The surface covered by the binder was mostly helical, a stretch of aromatic and aliphatic side chains interspersed with threonines and bordered by charged residues and short loops. It belonged to a MarR family transcriptional regulator from Bacillota. All structures and outcomes described here were computed, with binding judged from models of the complex rather than from measurements.

Target sequence: MAEKQLEVLLRQFKELTRVYRDAVSHSGVSENVFWIWYSLILFDDEYSQQDLSNTWSLAKQTVNNIITQMVHNHYVILELVPDSRNRKIIRLTDRGRQYGASIVKPIFEAEKRVLQRIDPGELVACTTALTKFTSILKEEIDEG

Starting minibinder, 76 residues: SSSSLLRRAYEKNFLPRFPSRKERRALKRLARKIERAEENGGDDDEEYTEEDLYVAFMILLFQAMDFYAFFGDDDD

A model of the two together, with the target as the first chain:
């Protein structure tokens, strides 16, 4: 019985990612480029390249290539953070904010509509259960 | 103590995915609400804001994308 529930959960994860990959494929940019824009547009301009690499599990070189192209196209500028070992903050220009918003808007608006139709408690319970599952699984694997 | 372990798991596992100051605060606020809800026996007395729901959704999305990257079906 519990094994059937786990199978259903894992299948739903695959379906969720398939839905997103399909939607992103229509955005006009690659998946890696899309998710970098997603981060930059949805939150304030205090991301470093390392932060984006961590957020999306992208190789640092991949992020650097994308950000360099965005600098070249005048979508972002890089600003040094004092005291932080050459950490640079990525800041959107007005041009970048306008372009990036057009890239992410269709998916972001769909997400807003989903969140308006979902029971808040159910969504939080889902992420909580998954977090507990992951922690317990790691413990069981590590203990041997 | 089990609600405090859950809060710590949320923060430890997901703070690196939410690197901006605003995102870290949002994650910590959600984690505290989840801790309180767990302390009350799981009854849903908490009022979740749009920000809370978005963070919860992003956590779900990050885990699904990580799962797909390792176990995903690129041809189906």
């Amino acid at each position: 019985m519990a094994e059937k529930q786990l199978e259903v959960l894992l299948r739903q994860f695959k379906e969720l990612t398939r839905v997103y990959r399909d939607a992103v494929s229509h955005s006009g940019v690659s998946e890696n480029v899309f998710w970098i824009w997603y981060s930059l547009i949805l939150f304030d301009d205090e991301y470093s390249q390392q932060d984006l690499s961590n957020t999306w599990s992208l190789a640092k070189q991949t992020v650097n290539n994308i950000i360099t192209q965005m600098v070249h196209n005048h979508y972002v500028i890089l600003e040094l953070v004092p005291d932080s070992r050459n950490r640079k903050i990525i800041r959107l220009t007005d041009r970048g904010r306008q372009y990036g918003a057009s890239i992410v808007k269709p998916i972001f608006e769909a997400e807003k509509r989903v969140l308006q139709r979902i029971d808040p408690g159910e969504l939080v319970a889902c992420t909580t259960a998954l977090t507990k599952f992951t922690s317990i699984l790691k413990e069981e694997i590590d203990e041997g | 103590s089990s609600s405090s372990l859950l809060r710590r798991a949320y923060e430890k596992n997901f703070l690196p995915r939410f690197p901006s100051r605003k995102e870290r605060r949002a994650l910590k606020r959600l984690a505290r609400k989840i801790e309180r809800a767990e302390e009350n026996g799981g009854d849903d007395d908490e009022e979740y804001t749009e920000e809370d729901l978005y963070v919860a959704f992003m956590i779900l999305l990050f885990q699904a994308m990580d799962f797909y990257a390792f176990f995903g079906d690129d041809d189906d």

The binder's third helix supplied most of the interface, laying hydrophobic side chains against target residues including Phe13, Tyr20, Trp35, Trp56 and Leu115. The first two helices and the loops added polar and nonpolar contacts around it. A script made each variant from the best design so far, called the template.

## Variant 1: F57Y/M58V

Both mutations lay in helix 3, where the binder's Phe57 rested against target Tyr20, Glu111 and Leu115, and Met58 against Tyr38 and Trp56. The variant ranked far worse and was dropped. The model could not place the binder with confidence, leaving no new contacts to interpret. Burying a hydroxyl may have been costly, as may trading a flexible methionine for a short, branched valine, but the effects could not be separated.

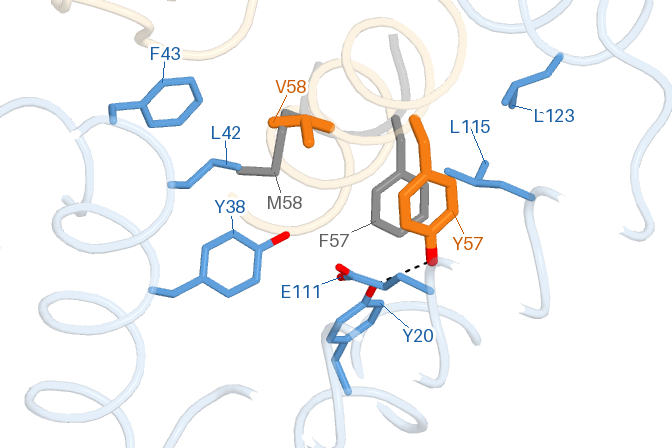
F57Y/M58V, with old side chains in gray, new ones in orange and target residues, including Tyr20, Tyr38, Glu111 and Leu115, in blue. Throughout, dashed lines are the polar contacts of just the one model drawn; the discussion ignores those that don't recur across predictions.

## Variant 2: Y68E

The binder's Tyr68, late in helix 3, lay against target Thr17 and Arg21 and hydrogen-bonded to the arginine. With glutamate there, predicted binding was about the same, and the template stood. Glu68 formed a salt bridge with Arg21 and a hydrogen bond with Thr17, which plausibly made up for the missing ring.

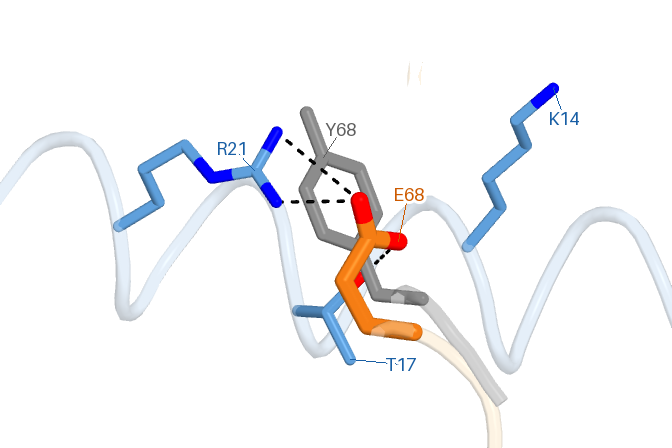
Y68E beside target Lys14, Thr17 and Arg21.

## Variant 3: K22H/F67Y

Lys22 in binder helix 2 had no lasting contact with the target, while Phe67 in helix 3 touched target Leu10, Phe13 and Lys14. The pair ranked about level with the template and was not kept. His22 found no steady partner either, and Tyr67 retained Phe13 and Lys14 but lost Leu10. Either aromatic ring seemed acceptable here.

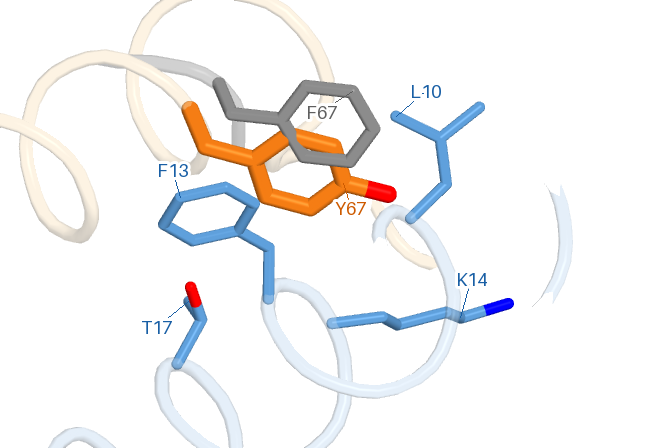
F67Y with target Leu10, Phe13, Lys14 and Thr17.

## Variant 4: P19S/Q63M

Pro19, in a binder loop, sat against target Tyr47 and Asp51, and Gln63 in helix 3 touched target Leu130. This variant was predicted to bind better and became the template.

Ser19 hydrogen-bonded to the backbone of Asp51, and Met63 reached target Phe13 as well as Leu130. Elsewhere, binder Lys22 gained contact with target Asp45, including a hydrogen bond from its own backbone, while binder Phe67 lost target Lys14. Serine offers a donor that proline lacks, and methionine suits nonpolar neighbours better than glutamine does, so either mutation could have been responsible.

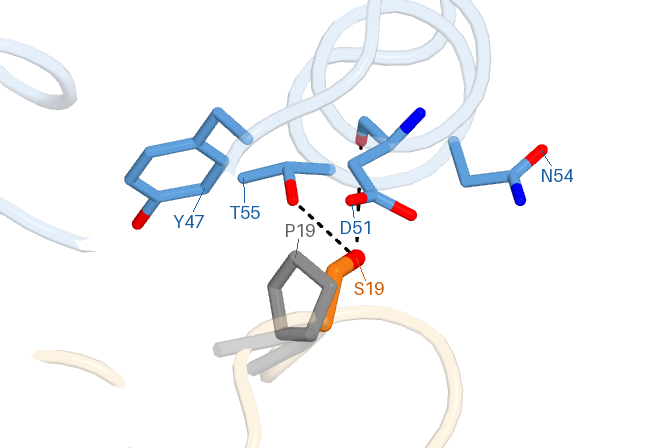
P19S near target Tyr47, Asp51, Asn54 and Thr55.

## Variant 5: E38S/L60E

Glu38 in binder helix 2 formed a salt bridge with target Lys132, and Leu60 in helix 3 now lay against target Cys126 and Thr127. By the model, the variant was far less likely to bind, and it was discarded.

Ser38 lost the salt bridge. Glu60 hydrogen-bonded to Thr127, while binder Tyr10 lost its own bond to that threonine. The new bonds probably did not repay the cost of putting a charge on the hydrophobic face, although the missing salt bridge may have contributed too.

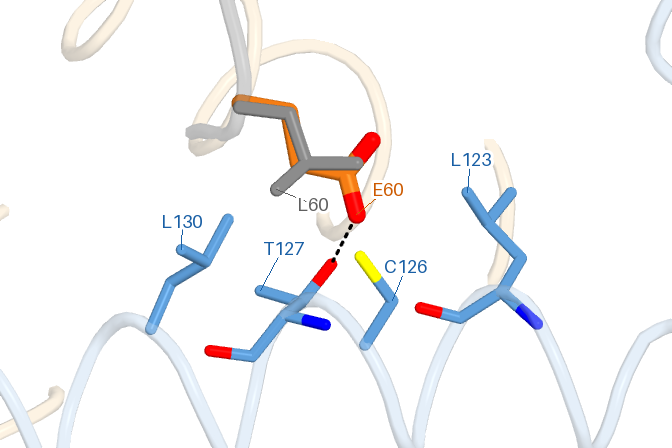
L60E among target Leu123, Cys126, Thr127 and Leu130.

## Variant 6: R17K

Arg17 in binder helix 1 leaned on target Thr55 and exchanged hydrogen bonds with it. Lysine ranked better and was carried forward.

Lys17 kept those interactions and added hydrogen bonds to the backbone of target Asn54 and to Ser57. Its compact amino group may have fitted this cluster of oxygens better than arginine's broad, flat tip. Other contacts also shifted: binder Ser19 replaced Glu23 as hydrogen-bond partner to target Tyr47, and binder Lys22 let go of target Asp45.

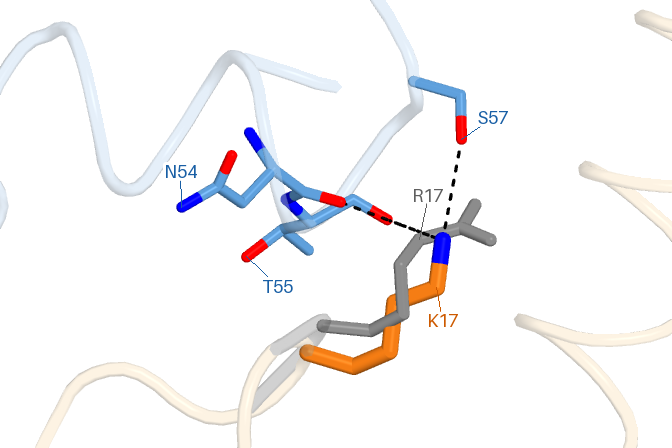
R17K with target Asn54, Thr55 and Ser57.

## Variant 7: L61V/D74G

Leu61 in binder helix 3 nestled among target Tyr20, Trp35, Tyr38 and Trp56, whereas Asp74 in the binder's tail had no stable partner. The variant was predicted to bind worse and was set aside. Val61 no longer reached Tyr38, binder Leu60 lost target Phe13, and Gly74 remained unengaged. An underfilled aromatic pocket was the likelier explanation, though the valine was not tested alone.

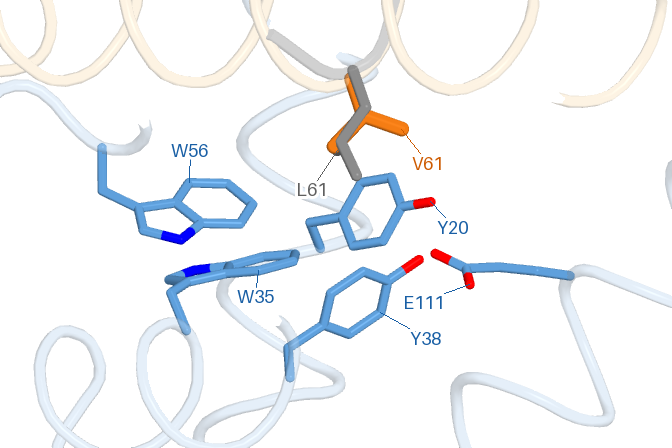
L61V among target Tyr20, Trp35, Tyr38 and Trp56.

## Variant 8: E23L/F57N

The binder's Glu23, in helix 2, touched target Phe43, and its Phe57 touched target Glu111 and Leu115. Mutating both gave a design that ranked worse, so the template stayed.

Leu23 still met Phe43, and Asn57 kept Leu115 while hydrogen-bonding to Glu111. Nearby, however, binder Leu53 lost target Leu115 and Leu123, and binder Ala56 lost Val124. This suggested that a small polar side chain seated helix 3 less well than the phenyl ring had.

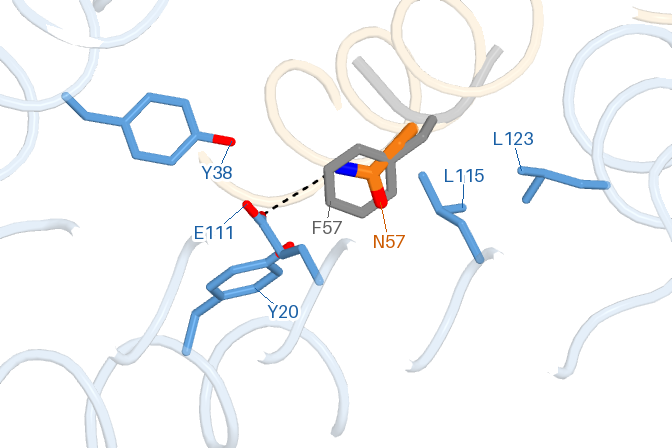
F57N with target Tyr20, Tyr38, Glu111, Leu115 and Leu123.

## Variant 9: E23D

This mutation shortened the binder's Glu23, which lay against target Phe43, while keeping its charge. The model found the variant about as likely to bind as the template, and it was not adopted. Asp23 only grazed Phe43, implying that the contact had contributed little.

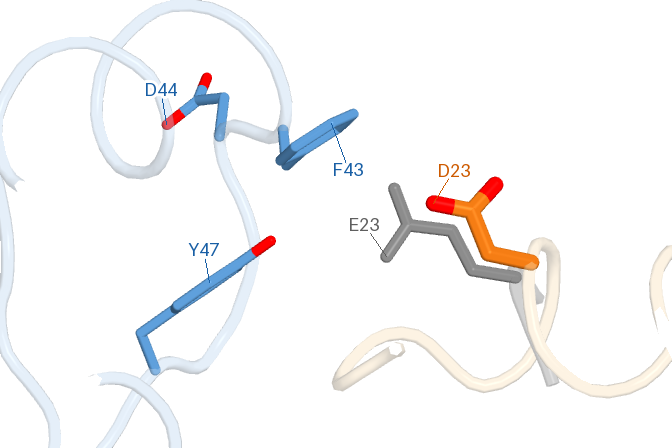
E23D near target Phe43, Asp44 and Tyr47.

## Variant 10: L6V

Leu6 in binder helix 1 spanned target Thr128, Thr131 and Lys132. The valine variant was predicted to bind worse and was dropped. Val6 lost Thr131, and binder Tyr10 no longer rested on target Thr127. Valine is shorter and less suited to helices, so it may have loosened helix 1, outweighing a new salt bridge between binder Asp76 and target Arg21.

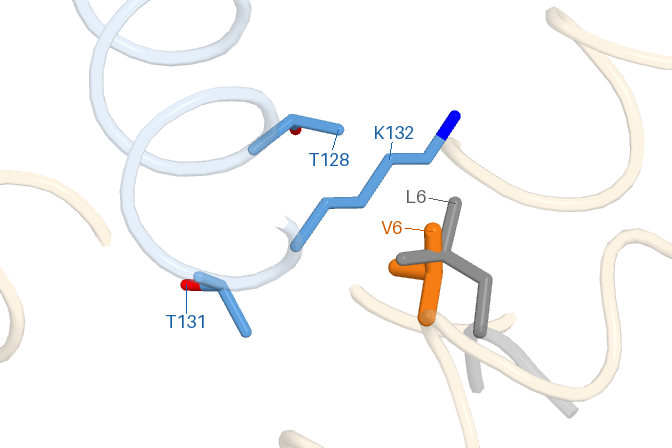
L6V beside target Thr128, Thr131 and Lys132.

## Variant 11: L6M/S20G/D73S

The binder's Leu6, on that same patch, was mutated along with its loop residues Ser20 and Asp73, neither of which touched the target consistently. The combination ranked worse and was not kept.

Met6 preserved the leucine's contacts, Gly20 brushed target Asp45 and Tyr47, and Ser73 stayed free, so the mutated sites offered no clear explanation. Hydrogen bonds lost elsewhere, from binder Ser19 to target Tyr47 and from binder Tyr68 to target Glu31, may have mattered.

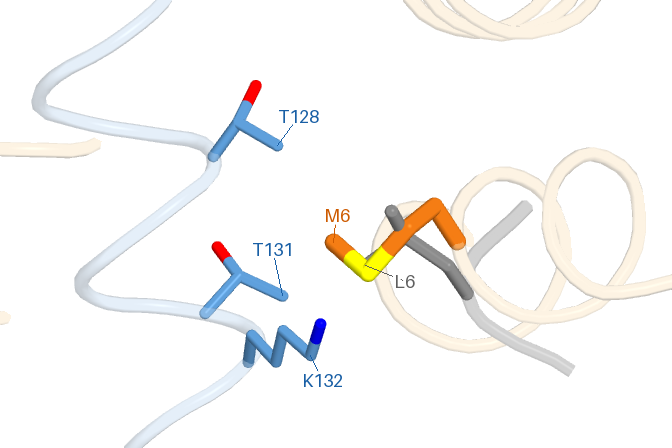
L6M with target Thr128, Thr131 and Lys132.

## Variant 12: E38R

This mutation reversed the charge of binder Glu38, the salt-bridge partner of target Lys132. The result was less likely to bind, by the model, and the glutamate stayed. Arg38 placed a positive charge close to the lysine, and binder Tyr10 lost its packing against target Thr127. Exchanging attraction for repulsion was the probable cause.

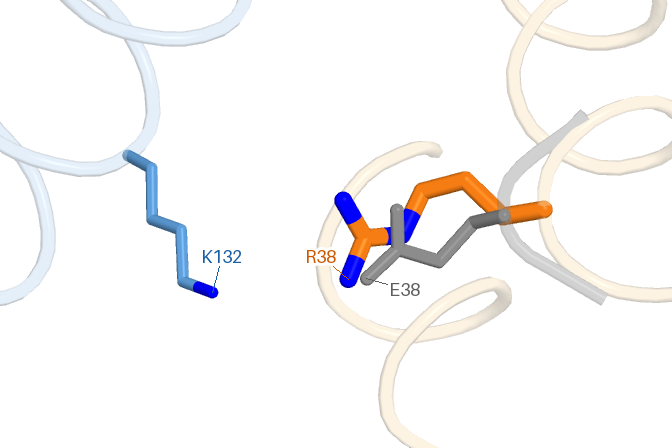
E38R next to target Lys132.

## Variant 13: K17P/D52L

The binder's Lys17 hydrogen-bonded to target Asn54, Thr55 and Ser57, while Asp52 in helix 3 only skimmed target Val124. Predicted binding was far worse, and the variant was rejected. No reliable arrangement of the complex emerged. Proline lacks both lysine's amino group and a backbone NH, and it tends to disrupt helices, making it the stronger suspect, though Leu52 could not be cleared.

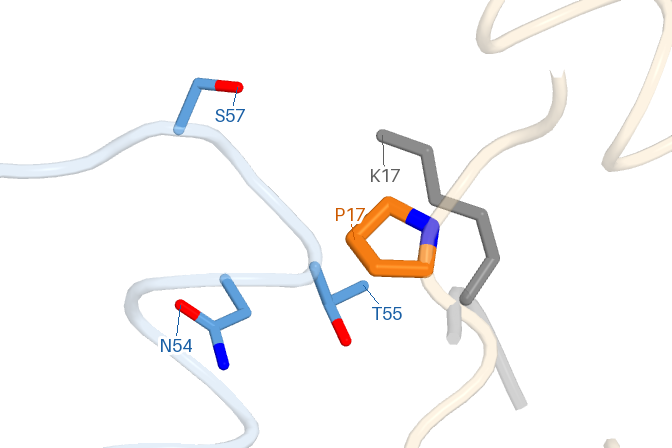
K17P with target Asn54, Thr55 and Ser57.

## Variant 14: Y10L/E23D/L53G

Tyr10 in binder helix 1 covered target Thr127, Thr128 and Thr131 and hydrogen-bonded to Thr127. Binder Glu23 touched target Phe43, and Leu53 in helix 3 touched target Leu115, Pro120 and Leu123. The variant ranked better, and all three mutations entered the template.

Leu10 kept only Thr131, and Asp23 and Gly53 made just glancing contacts. Some packing was lost elsewhere too, but the backbone of binder Ala56 gained a hydrogen bond to target Thr127, and binder Leu60 gained Cys126. Removing bulk may have let helix 3 settle closer. Since E23D alone had made little difference, the gain probably involved Y10L, L53G or both.

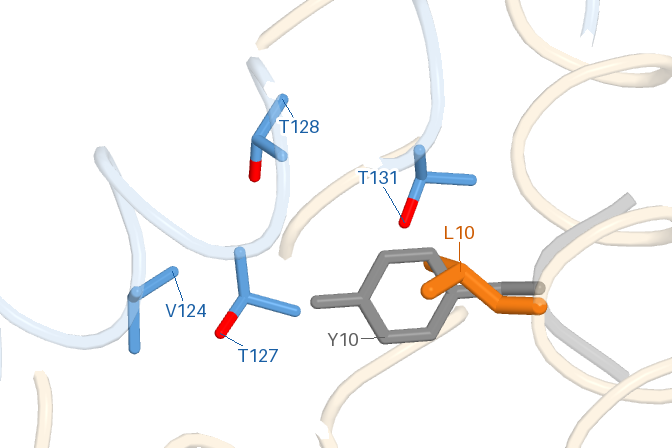
Y10L near target Val124, Thr127, Thr128 and Thr131.

## Variant 15: N13R/A69Q

Neither Asn13 in binder helix 1 nor Ala69 in helix 3 had a persistent target contact. The ranking was essentially unchanged, and the template was retained. Arg13 just reached target Thr134, and Gln69 brushed target Trp56, Ser57 and Leu58, apparently too lightly to matter.

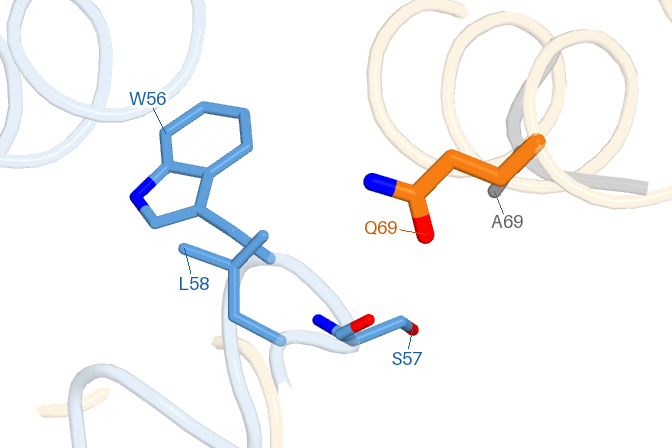
A69Q beside target Trp56, Ser57 and Leu58.

## Variant 16: A64M

Ala64 in binder helix 3 touched target Leu16. The methionine variant was predicted to bind about equally well and was not taken forward. Met64 extended to target Thr17 and Tyr20, but binder Met65 lost those same residues, so the larger side chain seemed mainly to redistribute existing packing.

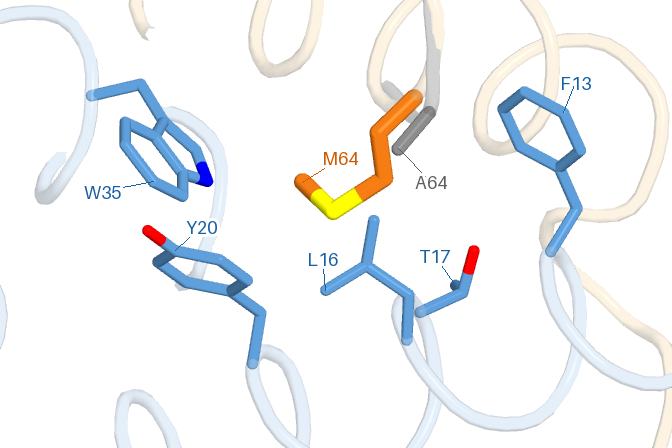
A64M among target Phe13, Leu16, Thr17, Tyr20 and Trp35.

## The final design and what the predictions favored

The best design was variant 14, carrying Y10L/R17K/P19S/E23D/L53G/Q63M relative to the start. It ranked far better than the starting design, and its interface was modelled with confidence.

Final sequence: SSSSLLRRALEKNFLPKFSSRKDRRALKRLARKIERAEENGGDDDEEYTEEDGYVAFMILLFMAMDFYAFFGDDDD

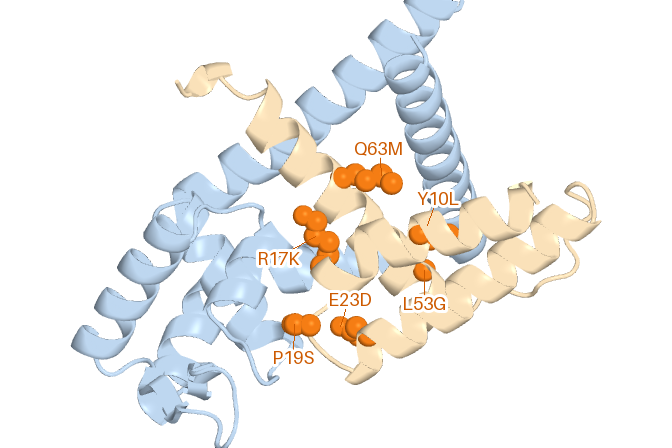
The final complex, with the target in pale blue, the binder in pale orange and side chains that differ from the start as orange spheres.

The predictions favored a hydrophobic face on binder helix 3: Phe57 against target Leu115, Leu60 against Cys126, Leu61 among Tyr20, Trp35 and Tyr38, and Met63 against Phe13 and Leu130. Around that face, they favored lysine at binder position 17 for target Asn54, Thr55 and Ser57, an acidic residue at 38 opposite Lys132, and leucine at 6 against Thr131 and Lys132. Serine at 19, methionine at 63 and smaller residues at 10 and 53 accompanied gains, but only in combinations. Binder positions 23, 64, 67 and 68 tolerated alternatives, and added contacts did not by themselves bring a better ranking.

The clearest things to avoid, by the model, were a positive charge at binder position 38 and valine at 6. Variants with paired mutations also argued against proline at 17, a more polar residue at 57, a charge at 60, and shorter, branched side chains at 58 or 61.